The target was a DUF4198 domain-containing protein from Dyella: MKTPALLLSLLLMSGWASAPSASPPQVVVHGTVTTSSGDHPAWFTLMCTQGTGGALSAQLMLVAESAPDFPFDAFEGPRAPASFQPSATLKVGDQSFASSAVAGWYSGDMPGAFVFGIASKPGSSEAINQVAAALSKPGASLDWVQQSNNFQTPPMIAHFALDAAQISTLKRIASPCLPRARRR

The starting minibinder was: MLLDSYTEGRYRYFEFRIEIDGERYYLVLRFNPNNPDEPAIVFFKREESSSGSSSSISDYRPFGFFFANFPGDEDTTPEEVEEFLEDFLENIR

Co-folded model of the target and the binder:
Amino acid sequence: MKTPALLLSLLLMSGWASAPSASPPQVVVHGTVTTSSGDHPAWFTLMCTQGTGGALSAQLMLVAESAPDFPFDAFEGPRAPASFQPSATLKVGDQSFASSAVAGWYSGDMPGAFVFGIASKPGSSEAINQVAAALSKPGASLDWVQQSNNFQTPPMIAHFALDAAQISTLKRIASPCLPRARRR
Amino acid sequence: MLLDSYTEGRYRYFEFRIEIDGERYYLVLRFNPNNPDEPAIVFFKREESSSGSSSSISDYRPFGFFFANFPGDEDTTPEEVEEFLEDFLENIR
């Protein structure tokens, strides 16, 4: 079944221009984020990079103007606090996972978009590895609750429903980044 | 090509411009040379693909930055970083 996903892949290659592969090792799910100003578009990405420094990564992206009161700059790179305090709680269906620290950065490719990122180290069991396993089940949905670093700003809550094709893709791309069983 | 390297706060930064297949990319590696458990970040931006970055949101790709395990320290050289970034880019392209 040749679908709009093939057209999207062609657009990604065209929009990337120099991207060498037909399909990067990622899955992108469109959803919504609820902020103080209402519901807005959001994107969830799970990706696995391999080779030197490779890791499983989960990312939440939204246009920062969707949450004008949220303190994005407190999460951005050089100005972020030294300690990684857990601020992101991921839920799959009714199951919640341990809160994760995030790093943030304004997107280089979409003006005005901000990205929160969670990564796991190769060979470790982190909440994101457990989330990826949970998202591999039929009917999976993800909630990302992103706390601010101050107590005056309510959290942002994003929701993503994965279809069967996205679940299949997620299983395939996450596998190489999941911890290996120890030999012997 | 190395554009700059510096320390700000607890992080070292290396900024590069790398050309692949006629397209130029601006890359930043940020890492904590004194905490190997803290993941490094590879930020990148395509400088030549769209002069305005005015794509519709539905066409947008989510490659804003990546986490990486970079085994750097305070003595890390630009050459070591360039080699790592070139390998890293080849693995995500």

All structures and binding effects described here were computed, not measured.

R61→L, in a binder loop, greatly improved predicted binding. The arginine had only grazed target D109, and the leucine found no steady partner. The pose shifted, however, bringing binder Y13 against target W105 and binder F63 against target V28 and W43. That hydrophobic packing may have outweighed the hydrogen bonds lost to target G53 and Q50. This variant became the reference.

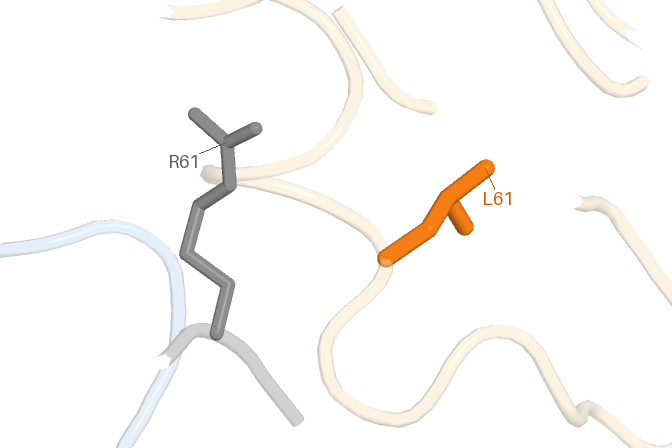
Binder R61→L, with the old binder laid onto the new pose and no target residue near enough to draw; close-ups show old side chains in gray, new ones in orange and target residues in blue. Only one of the repeated predictions is pictured each time, with dashes for its possible hydrogen bonds; the discussion ignores those that don't recur across predictions.

Swapped into the reference, E8→Y, Y60→F and N91→E severely impaired modelled binding. Strand residue E8 had rested on target P78, which the tyrosine only brushed. Loop position 60 moved from target P25 to P24 and Q26, while helix position 91 stayed against target Q50. The shifted pose lost a backbone hydrogen bond between binder F63 and target G108, but no single swap could be blamed.

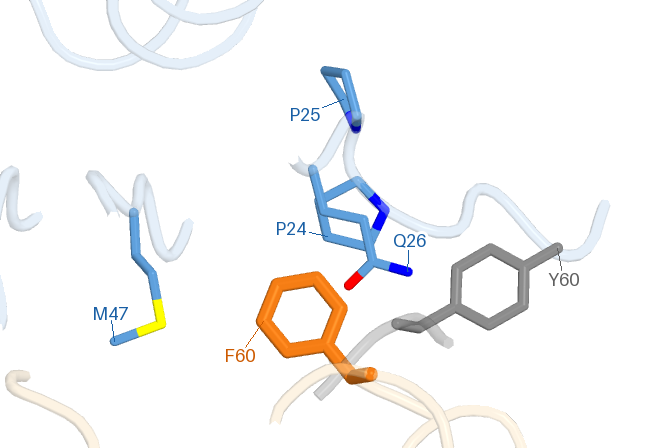
Binder Y60→F beside target P24, P25, Q26 and M47.

I41→V seemed to matter little for predicted binding, and the reference stayed unchanged. Both side chains lay against target W105 from the binder's fourth strand, suggesting that isoleucine's extra carbon was dispensable.

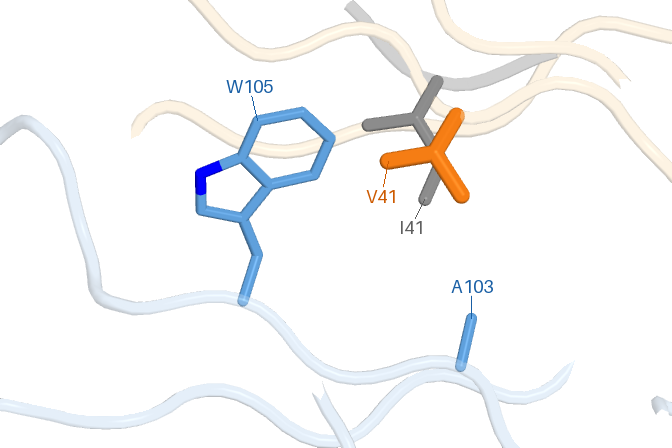
Binder I41→V with target A103 and W105.

The F65→G variant was expected to bind far more weakly than the reference. In the binder's fifth strand, F65 had covered target G104, W105 and V115 while its backbone hydrogen-bonded to target Q59. With glycine, the binder could not be placed reliably, probably because removing the ring both emptied a hydrophobic contact and loosened the strand.

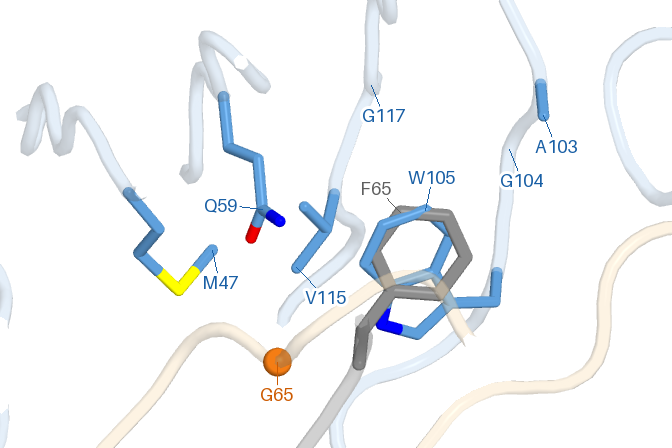
Binder F65→G among target residues including Q59, G104, W105 and V115.

I41→L sharply weakened predicted binding. Leucine still reached target W105, but the pose moved, parting binder Y13 from that tryptophan and binder P62 and F63 from target V28. Since valine had been tolerated, this strand position may have needed a β-branched shape as well as hydrophobicity.

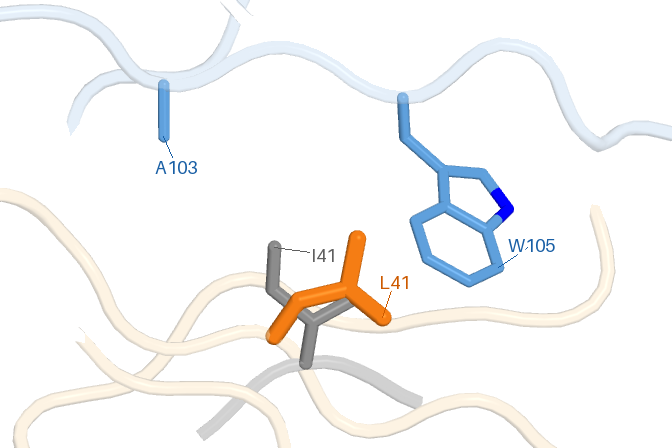
Binder I41→L next to target A103 and W105.

Introduced together, R10→P, L61→A and F67→Y greatly reduced computed binding and left the pose uncertain. Binder loop residue R10 had hydrogen-bonded to the backbone of target A80, while L61 had lacked a steady contact. Strand residue F67 had sat against target S57, A103, G117, I118 and A119. A hydroxyl may have suited that largely nonpolar patch poorly, or proline may have distorted the loop.

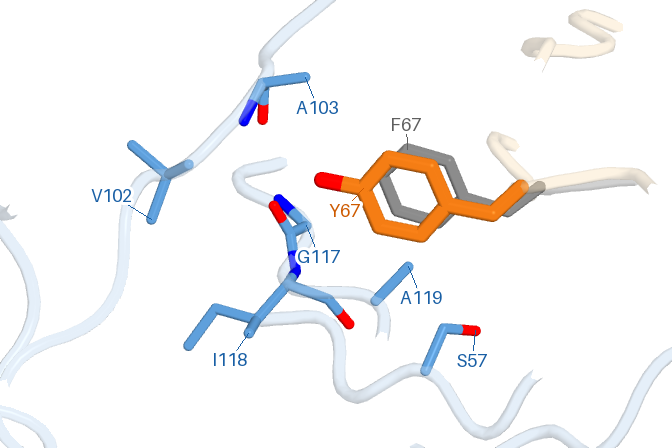
Binder F67→Y, laid onto the reference pose, near target S57, A103, G117, I118 and A119.

R30→I, F63→E and N69→D appeared to hurt predicted binding badly, and no dependable pose emerged. Binder strand residue R30 had leaned on target W105, and loop residue N69 had only skimmed the target. Binder F63 had reached from its loop into a patch including target V28, W43, M61 and V115. Placing a charge there was a plausible cause, though it was not tested alone.

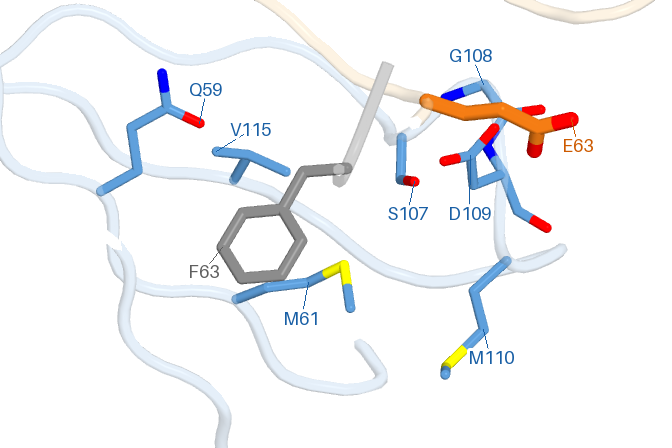
Binder F63→E, laid onto the reference pose, near target Q59, M61, S107, G108 and V115.

A variant carrying E38→P, F44→M and F65→M was expected to bind much less tightly. In the reference, loop residue E38 had touched target F84, strand residue F44 had scarcely reached target G108, and F65 had covered target W105 and V115. The new pose was unreliable. Flexible methionines may have been poor substitutes for flat rings, although the proline could also have been responsible.

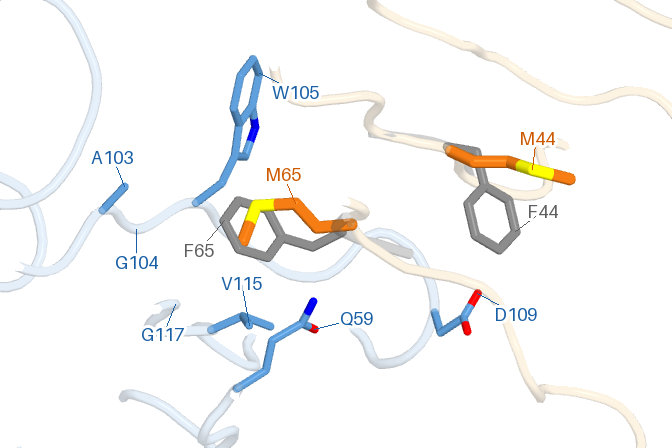
Binder F65→M and F44→M, laid onto the reference pose, with target Q59, W105, D109 and V115.

E38→D, K45→Y and N91→E greatly weakened modelled binding. The original residues, in a loop, a strand and the helix, had met target F84, G108 and Q50 respectively. The variant had no trustworthy placement, and those modest contacts did not explain so large a loss.

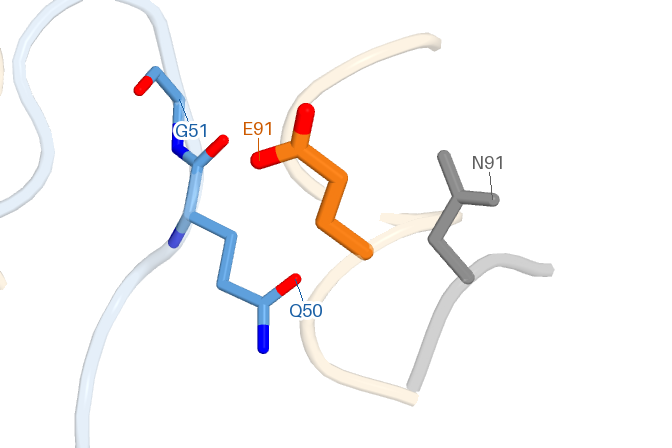
Binder N91→E beside target Q50 and G51.

Swapped into the reference, D37→E, I41→V and F43→R strongly boosted predicted binding. Loop position 37 went from touching target K121 to hydrogen-bonding with it through the binder backbone. In the fourth strand, V41 and R43 both kept contact with target W105, and R43 traded packing against target G108 for a hydrogen bond to the backbone of target Y106. Arginine can lie along an aromatic ring while donating hydrogen bonds, which may have suited this site.

The pose also shifted: binder R10 gained bonds to the target backbone at A74 and A80, while binder F63 lost those to target S107 and G108. I41→V alone had been neutral, hinting that the other swaps or their combination mattered more. All three were carried forward in the new reference.

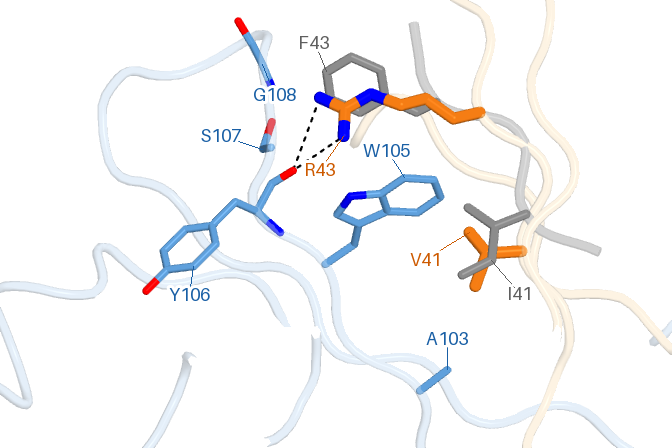
Binder F43→R and I41→V with target A103, W105, Y106, S107 and G108.

F63→K, A68→Q and F84→Q seemed to do great harm to computed binding. The lysine gave up the hydrophobic patch around target V28, W43 and M61, and binder helix position 84 let go of target T52 and G53. Strand position 68, previously marginal, gained contact with target A55 and a hydrogen bond to the backbone of target S120. Those gains apparently could not replace the lost aromatic packing.

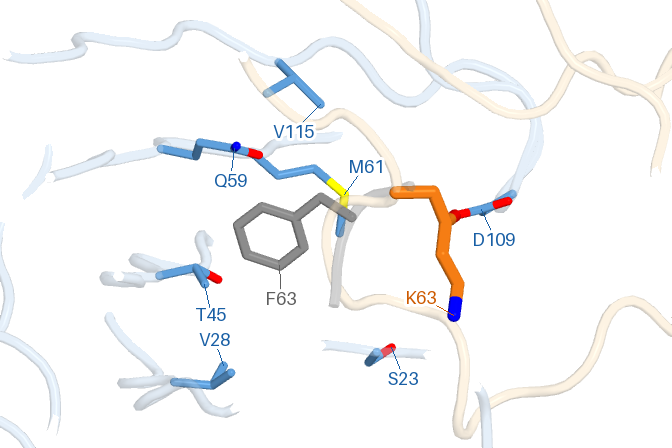
Binder F63→K among target residues including V28, T45, Q59, M61 and V115.

The F67→E variant was predicted to bind far more weakly than the reference. The ring had lain across target Q59, A103, V115, F116 and G117, and no convincing pose survived its replacement. Burying a carboxylate on this uncharged strand surface would probably cost hydration with little in return.

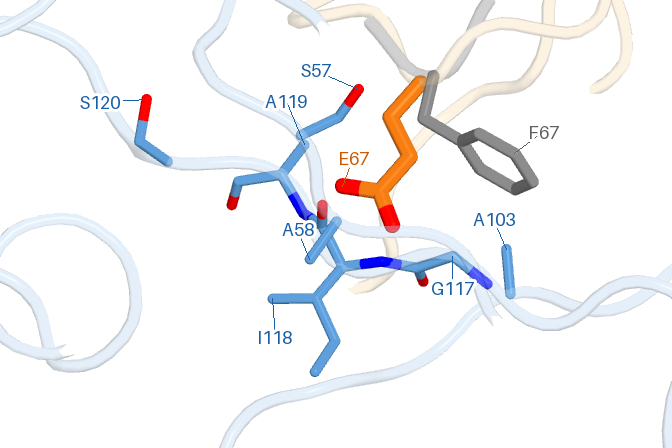
Binder F67→E, laid onto the reference pose, near target S57, A103, G117, I118 and A119.

N69→D greatly weakened predicted binding. In the reference, this loop asparagine had hydrogen-bonded to target K121 and to the backbones of target G53, G54 and S120. Aspartate merely grazed target T52 and G53 in a shifted pose. Unlike asparagine, its side chain cannot donate hydrogen bonds to backbone carbonyls, which likely undid the network despite the nearby lysine.

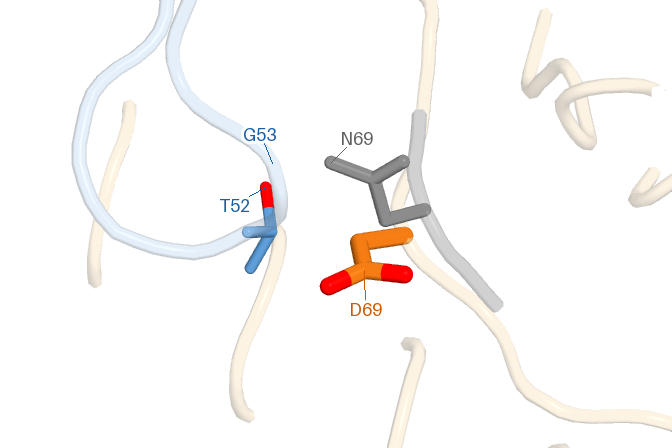
Binder N69→D, with the old binder laid onto the new pose, beside target T52 and G53.

Made together in the reference, E37→M, Y60→T and F65→S severely impaired modelled binding and left the binder's placement in doubt. Loop residues E37 and Y60 had engaged target K121 and the target S23–P24 segment respectively, while F65 had rested on target W105, S107 and V115. The loss was consistent with a need for the ring at binder position 65, although the accompanying swaps may have contributed.

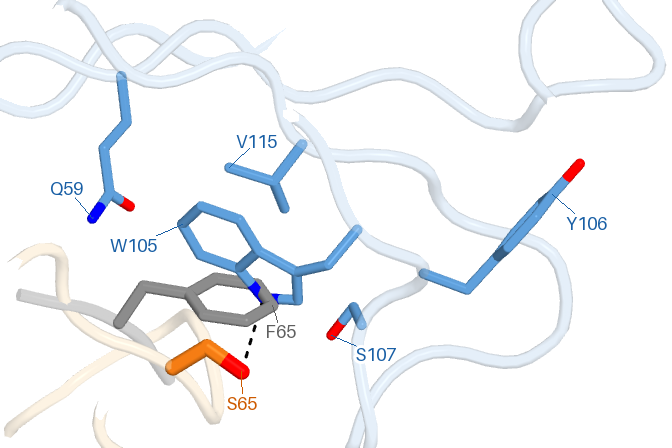
Binder F65→S with target Q59, W105, Y106, S107 and V115.

P39→E appeared very damaging to predicted binding. The loop proline had nestled against target A101, V102, A103, I118 and A119, of which glutamate retained only A119. Binder R10 also lost its bond to target A74. A compact, rigid residue probably both fitted this nonpolar surface and held the loop in shape.

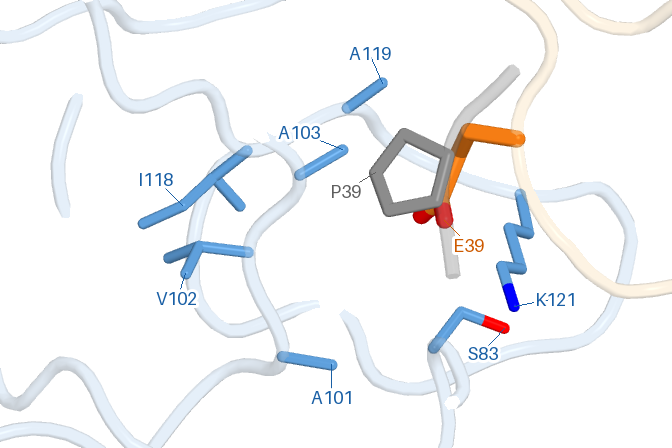
Binder P39→E near target A101, V102, A103, I118 and A119.

With R10→Y, E37→I and S55→I, all in loops, the binder was expected to hold the target far less tightly. Binder R10 had hydrogen-bonded to the target backbone at A74, F75, A80 and P81, E37 had bonded to target K121, and S55 had lacked a steady partner. No reliable pose remained. Losing arginine's hydrogen-bond donors was a plausible explanation, but that swap was never isolated.

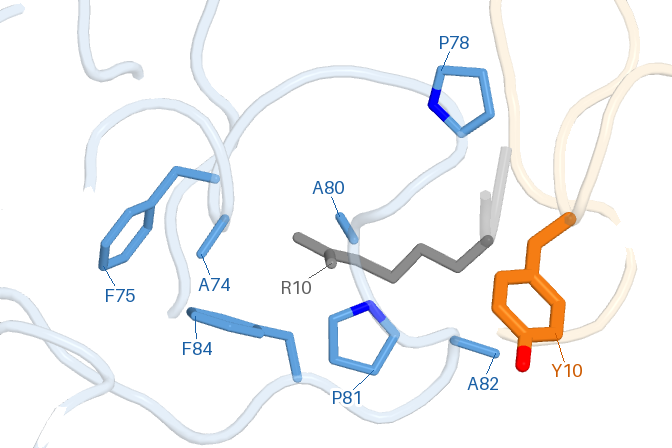
Binder R10→Y among target residues including A74, F75, A80, P81 and F84.

The best design overall carried D37→E, I41→V, F43→R and R61→L. It was predicted to bind far better than the start, with a confidently modelled interface. Its sequence was: MLLDSYTEGRYRYFEFRIEIDGERYYLVLRFNPNNPEEPAVVRFKREESSSGSSSSISDYLPFGFFFANFPGDEDTTPEEVEEFLEDFLENIR

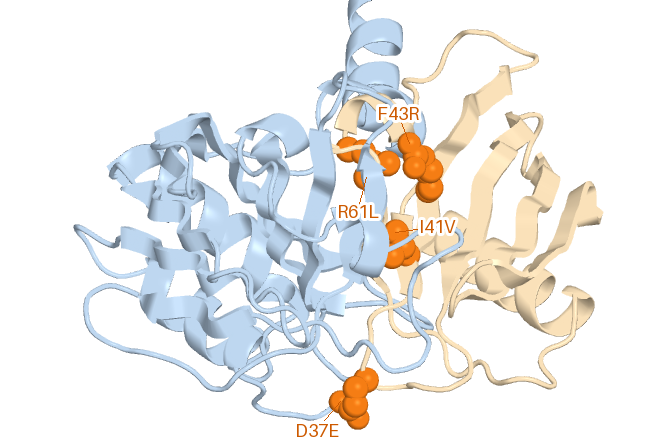
The whole final complex, with the target in pale blue, the binder in pale orange and the side chains changed from the start as orange spheres.

The predictions favored a binder that laid phenylalanines across the target's strands: F63 on target V28, W43 and M61, F65 on target W105 and V115, and F67 on target A103 and G117. Single swaps supported F65 and F67, whereas the case for F63 rested on combined swaps. The models also preferred proline at binder position 39, valine or isoleucine at 41, and leucine over arginine at 61, which ended up against target M47.

Around that core, the predictions favored hydrogen-bond donors facing the target backbone. Asparagine at binder position 69 had the clearest support, while R10 and R43, like E37, were assessed only alongside other swaps. The changes to avoid were acidic residues at binder positions 39, 67 and 69, leucine at 41, loss of the ring at 65 and, less certainly, either charge at 63.